# Designing an antibody against an arginine-rich face of a MoaD/ThiS protein

A lone tryptophan, set in a loop among arginines, was the landmark of this site. The target was a MoaD/ThiS family protein from unclassified Spirochaetota, possibly just one domain of it, and the binder was an antibody Fv.

Target sequence: MRREINITIKYYSGIARELGLEGYDSAKGVVLTVRAGTRLRTVLRRAGLRRLARYSYFRGGERISAWRVLKDRDEVSCLKPSGGG

Starting Fv: VH: DVQLQESGPSLVKPSQTLSLTCSVTGDSIANKDWSWIRKFPGNRLEYMGYVDVDDDTLYNPSLKSRISITRDTSKNQYYLDLNSVTTEDTATYYCANAPLDYWGQGTLVTVSA VL: DIVLTQSPATLSVTPGNSVSLSCRASQSVSDSLHWYQQKSHESPRLLIKYASSRESGIPSRFRGRGRGTRFRLSINSVETEDFGMYFCQQLLMEPFTFGGGTKLEIK

This is the structural model for those sequences.
Amino acid sequence: MRREINITIKYYSGIARELGLEGYDSAKGVVLTVRAGTRLRTVLRRAGLRRLARYSYFRGGERISAWRVLKDRDEVSCLKPSGGG
Amino acid sequence: DVQLQESGPSLVKPSQTLSLTCSVTGDSIANKDWSWIRKFPGNRLEYMGYVDVDDDTLYNPSLKSRISITRDTSKNQYYLDLNSVTTEDTATYYCANAPLDYWGQGTLVTVSA
Amino acid sequence: DIVLTQSPATLSVTPGNSVSLSCRASQSVSDSLHWYQQKSHESPRLLIKYASSRESGIPSRFRGRGRGTRFRLSINSVETEDFGMYFCQQLLMEPFTFGGGTKLEIK
Repeated sequence: MRREINITIKYYSGIARELGLEGYDSAKGVVLTVRAGTRLRTVLRRAGLRRLARYSYFRGGERISAWRVLKDRDEVSCLKPSGGG
Repeated sequence: DVQLQESGPSLVKPSQTLSLTCSVTGDSIANKDWSWIRKFPGNRLEYMGYVDVDDDTLYNPSLKSRISITRDTSKNQYYLDLNSVTTEDTATYYCANAPLDYWGQGTLVTVSA
Repeated sequence: DIVLTQSPATLSVTPGNSVSLSCRASQSVSDSLHWYQQKSHESPRLLIKYASSRESGIPSRFRGRGRGTRFRLSINSVETEDFGMYFCQQLLMEPFTFGGGTKLEIK
């Protein structure tokens, strides 16, 4: 039904700097419009992120994988895992 | 609809390299991520790894440096190479998209002297 | 690796009765757990995504539930076409491990 959705990605652990995001505001994150059915991986690759298994992703306080299909108004936090992996 | 078909030898000798091809029709492989899975005798499934749209790979650590997954977008095919096989590698091998929405028919590979 | 333990290994049922299959994870996988059916001489077929979302074309008699470490697949009023193997798979942390399977067979 809905063809486009709005989502927010918040980058932590210095990821926004590594991606070269000018003017990044950690309080707002990056707000994007994408097609319904888009996976988190697709958005992250478009932003320049690679080797996606090396990061942790959270939505609503729950860990999710980058394979997850996004929903309208999703806010996803992207972090580097703490400590030795 | 997308169709996947495994092809390659059904018999491989120990110590050789097992090489399989997955031919994909109905979509371009350039736009998705692609997996290999195998099923051992006794019905145990093992996720072997994937290759993504950027040619980055992730492999099951149990396979370590023995596994290679590659692709050729001009042929719309992707490949499995498994080095130094033993009889323990006898299995039915499946290609599938990641994260496994649709699977090929599978091909039995027997490793035997 | 996250270990998934399925029980029972074999479940015998008369068509028309209902069953429940168990999958237990060694650590939380949130809701990132899928269920597959594999009939003899066929490839696996995705039934349930993310613990509870039926894949398109899957009959409503298949229902998934669970979160964290304990998951169940229920089949209400089993039909003769439902016999075969059932596998769970976690998709939270690579490698995406599978359970050992439950064989659903006719009593």

All structures and outcomes below came from computation, so they are plausible predictions that no experiment has checked.

Heavy- and light-chain residues carry the prefixes H: and L:, and target residues have none. Numbering is sequential along each chain rather than by an antibody scheme.

The tryptophan, W67, shared the site's loops with R39, R50, R51, E62, R63, I64, S65 and R68, while R41 and R45 lay in a helical region. In the starting model, H:Y50, H:D33, H:A98, H:P99 and L:F96 surrounded W67. Each round tested a replacement against the template, meaning the best design up to that point.

## Round 1: L:S32→Q

L:S32, in CDR-L1, only grazed R68. With glutamine in its place, the design ranked far lower than the template, and no reliable pose emerged. So faint an original contact did not explain the drop, though the longer side chain may have lacked room.

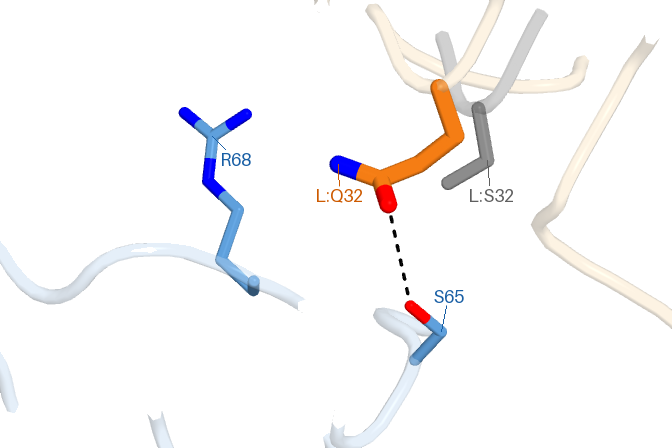
L:S32→Q beside S65 and R68, with the old side chain in gray, the new one in orange and target residues in blue. Only one of the repeated predictions is pictured each time, with dashes for its possible hydrogen bonds; the discussion ignores those that don't recur across predictions.

## Round 2: L:D31→T

The neighboring L:D31 formed a salt bridge with R68. Predicted affinity decreased with threonine, and the model could not settle on a binding arrangement. Threonine can hydrogen-bond but is neutral, so the loss of charge pairing was the likely cause.

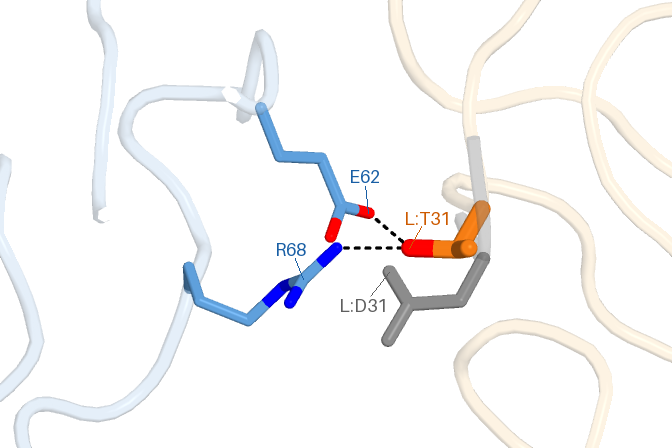
L:D31→T with target residues E62 and R68.

## Round 3: H:D33→L

H:D33, in CDR-H1, made salt bridges with R41 and R45 while lying against W67. The leucine variant ranked far worse and could not be placed confidently on the target. Leucine might suit a tryptophan ring, but it presumably left the arginines without a counter-charge.

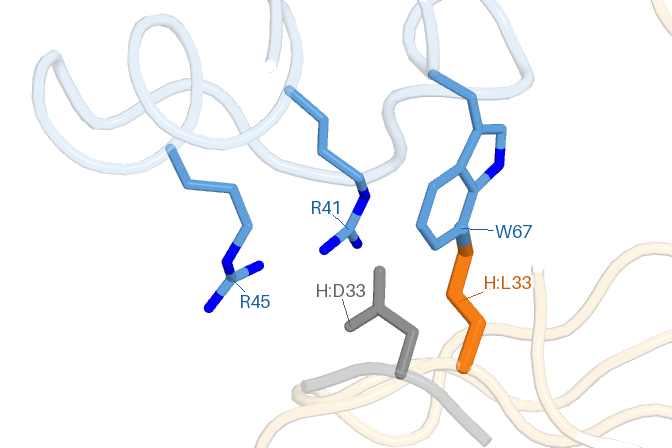
L in place of H:D33, shown with R41, R45 and W67.

## Round 4: H:D33→Q

The same aspartate, linking R41, R45 and W67, was next exchanged for a polar amide. Predicted affinity decreased sharply, again without a dependable pose. The ability to hydrogen-bond was apparently no substitute for a short, negatively charged side chain.

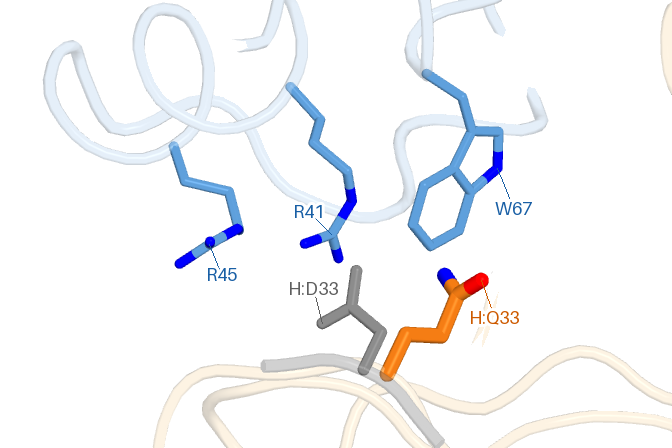
H:D33→Q near R41, R45 and W67 of the target.

## Round 5: L:S30→R

L:S30, in CDR-L1, hydrogen-bonded to E62. The arginine variant ranked much lower, and its placement was uncertain. Although arginine could in principle pair with E62, that glutamate already had a partner in the framework residue L:R67. Another positive charge, close to the target's R63, was probably repelled.

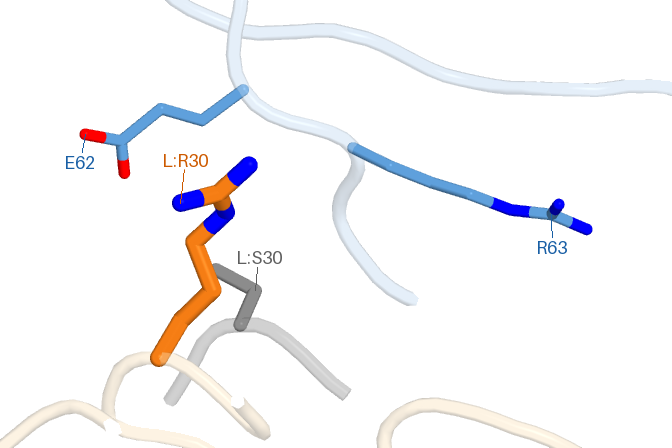
L:S30→R alongside E62 and R63.

## Round 6: H:D33→V

Valine, small and branched, now replaced the aspartate that paired with R41 and R45 and touched W67. This design ranked far worse, with no trustworthy pose. Leucine, glutamine and valine differ in size and polarity, but all are neutral, which pointed to charge as the requirement here.

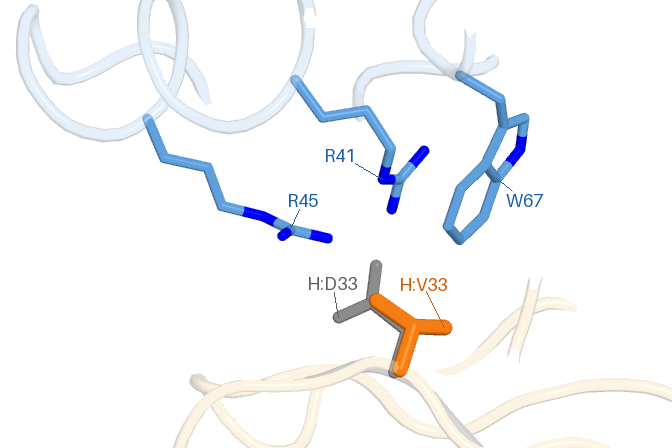
H:D33→V laid onto the template's pose, with R41, R45 and W67.

## Round 7: H:A98→Y

H:A98, in CDR-H3, rested its methyl group against W67. Tyrosine brought a large decrease in predicted affinity, and the complex could not be modelled with confidence. Aromatic rings often stack well, but W67 was already closely surrounded, and the new ring probably crowded it.

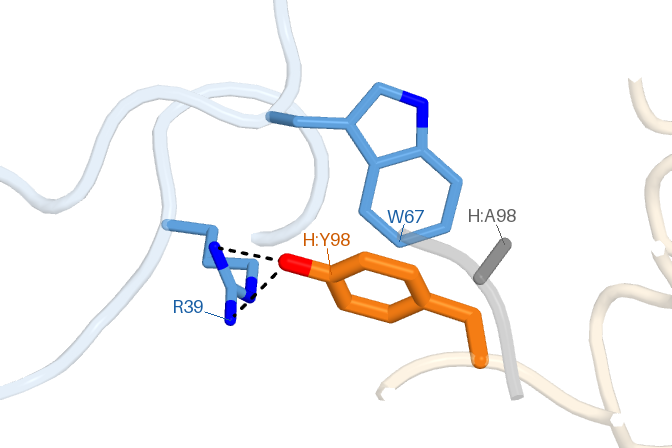
H:A98→Y with target residues R39 and W67.

## Round 8: L:D31→Q

This round put glutamine in place of the salt-bridge partner of R68. The variant ranked far lower and yielded no convincing pose. Together with the threonine result, this suggested that R68 needed an acid opposite it, rather than merely a polar group.

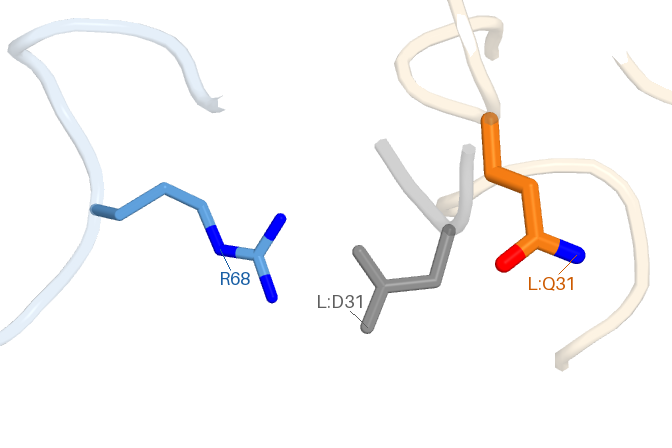
L:D31→Q next to R68.

## Round 9: H:D101→Q

H:D101, in CDR-H3, formed a salt bridge with R39. With glutamine, the design ranked about the same, and the template was kept. The new side chain made no persistent contact with the target, so the bridge seemed to have contributed little. An ion pair exposed to water often gains little over its separately solvated charges, which may have applied here.

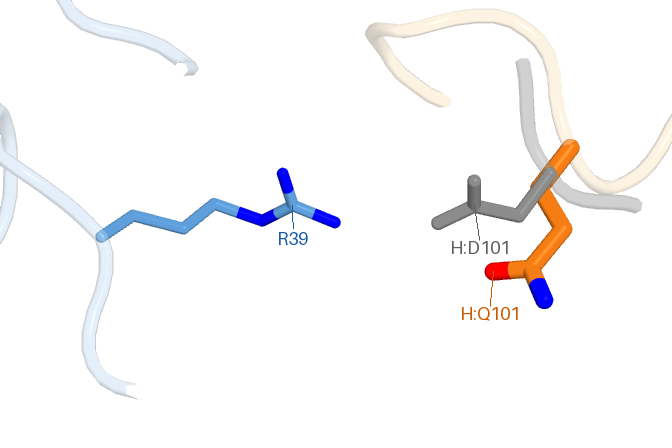
H:D101→Q and the target's R39.

## Round 10: H:D55→G

H:D55, in CDR-H2, had no lasting contact with the target. Predicted affinity was essentially unchanged by glycine, and the replacement was not carried forward. Glycine made no stable contact either. Elsewhere, L:Y50 gained a hydrogen bond to the W67 backbone and L:L92 came to touch S65, without evident benefit. An acid lacking a partner appeared dispensable, even against this basic surface.

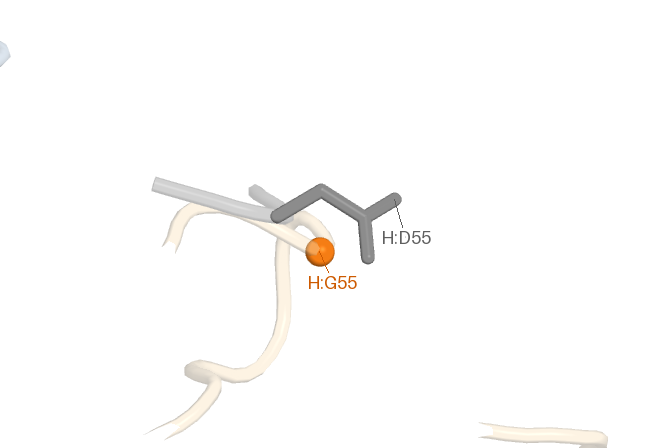
H:D55→G, with no target residue near enough to be drawn.

## Round 11: L:M93→Q

L:M93, in CDR-L3, lay against R63. The glutamine variant ranked higher and became the template. L:Q93 hydrogen-bonded to R63, which probably explained the gain: glutamine has roughly the reach of methionine, but its amide oxygen is a much better acceptor for a guanidinium group.

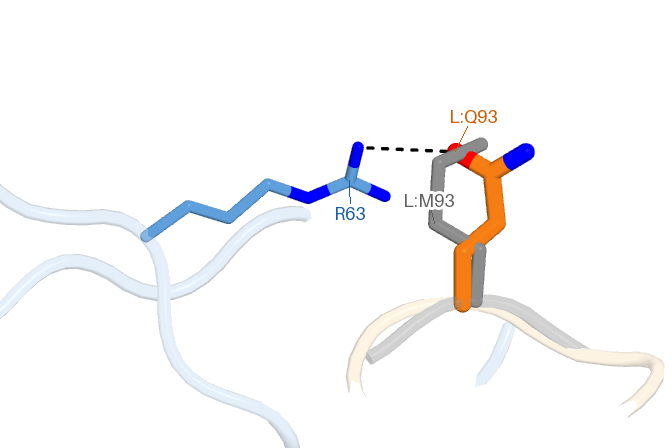
L:M93→Q beside R63.

## Round 12: L:L92→Q

One position earlier, L:L92 nestled against R63 and I64. Here glutamine ranked far worse than the new template, leaving the pose unresolved. Isoleucine and the aliphatic stem of arginine offer a nonpolar patch that likely suited leucine better than an amide. The same residue type thus had opposite effects at adjacent positions.

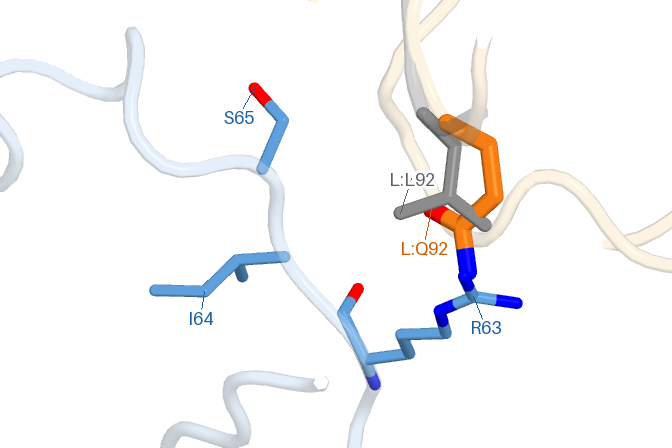
L:L92→Q superimposed on the template's pose, with R63, I64 and S65.

## Round 13: L:Y50→R

The ring of L:Y50, in CDR-L2, leaned on R68. With arginine, predicted affinity decreased, so the tyrosine stayed. L:R50 still lay against R68, and L:L92 picked up a contact with S65. The likely cost was trading a ring, which can interact favorably with a cation, for a like charge.

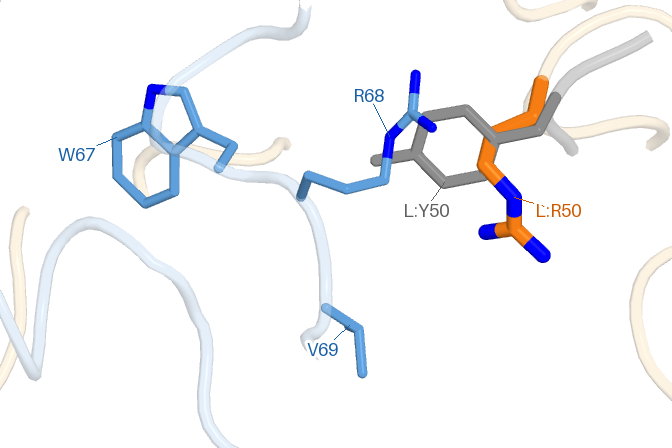
L:Y50→R with W67, R68 and V69 of the target.

## Round 14: H:D56→E

H:D56, in CDR-H2, just brushed R51. Glutamate ranked better, and it joined L:Q93 in the template. H:E56 lay along R50, formed a salt bridge with it and hydrogen-bonded to the backbone of R51. Since the charge was unchanged, the extra methylene probably supplied the reach that aspartate lacked.

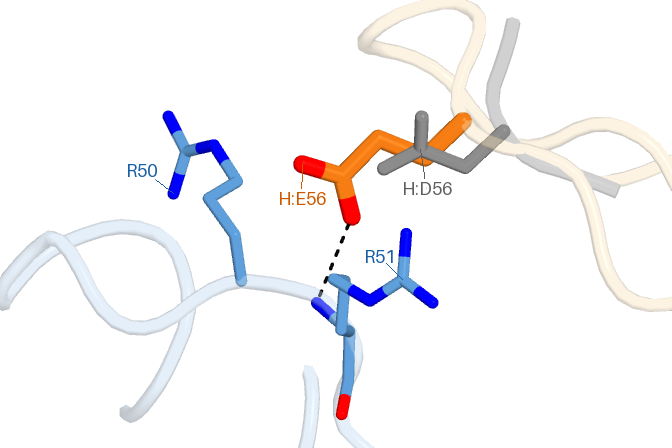
H:D56→E near R50 and R51.

## Round 15: L:S30→Y

L:S30, the serine hydrogen-bonded to E62, was replaced with tyrosine. Predicted affinity increased, and this variant became the template. L:Y30 rested against both E62 and R63, while the hydrogen bond from L:Q93 to R63 disappeared. The broad contact of the ring apparently outweighed that loss. Because a large neutral residue fitted here, the earlier result with arginine more likely reflected charge than bulk.

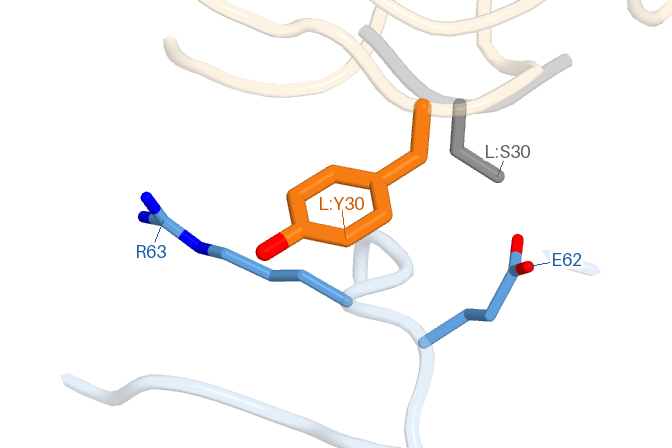
L:S30→Y with target residues E62 and R63.

## The resulting design

The best design overall carried L:M93→Q/H:D56→E/L:S30→Y. It ranked far higher than the starting Fv, and its predicted interface was of moderate confidence.

Final Fv: VH: DVQLQESGPSLVKPSQTLSLTCSVTGDSIANKDWSWIRKFPGNRLEYMGYVDVDDETLYNPSLKSRISITRDTSKNQYYLDLNSVTTEDTATYYCANAPLDYWGQGTLVTVSA VL: DIVLTQSPATLSVTPGNSVSLSCRASQSVYDSLHWYQQKSHESPRLLIKYASSRESGIPSRFRGRGRGTRFRLSINSVETEDFGMYFCQQLLQEPFTFGGGTKLEIK

Some contacts shifted along the way. In the final model, H:E56 still touched R50 and bonded to the R51 backbone, but the salt bridge to R50 came from H:D54. L:E94 hydrogen-bonded to W67. L:Q93 had no steady contact, and whether it still helped alongside L:Y30 was not tested.

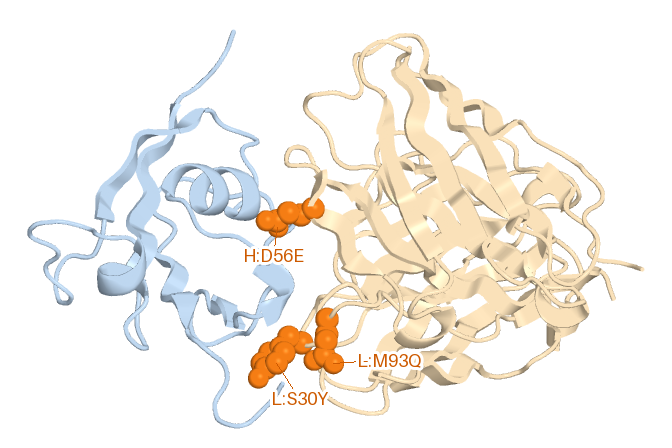
The whole final complex, with the target in pale blue, the binder in pale orange and side chains that differ from the start as orange spheres.

## What the predictions favored at this site

The predictions favored acids placed within reach of particular arginines. Aspartate at H:33, facing R41 and R45, and at L:31, facing R68, tolerated none of the neutral replacements tried, and at H:56 the longer glutamate was preferred. H:D52 and H:D54 added salt bridges, although they were never varied. By contrast, the acids at H:55 and H:101 could each be removed with little effect.

Shape mattered in the models too. W67 sat among the rings of H:Y50, H:P99 and L:F96, with the small alanine preferred to tyrosine at H:98. The nonpolar L:L92 suited R63 and I64, and tyrosines at L:30 and L:50 suited the surfaces of R63 and R68. Glutamine was favored over methionine at L:93, at least while L:30 was serine.

The changes to avoid, according to these predictions, were neutralizing H:D33 or L:D31, adding positive charge at L:30 or L:50, enlarging H:A98 or L:S32, and making L:92 polar.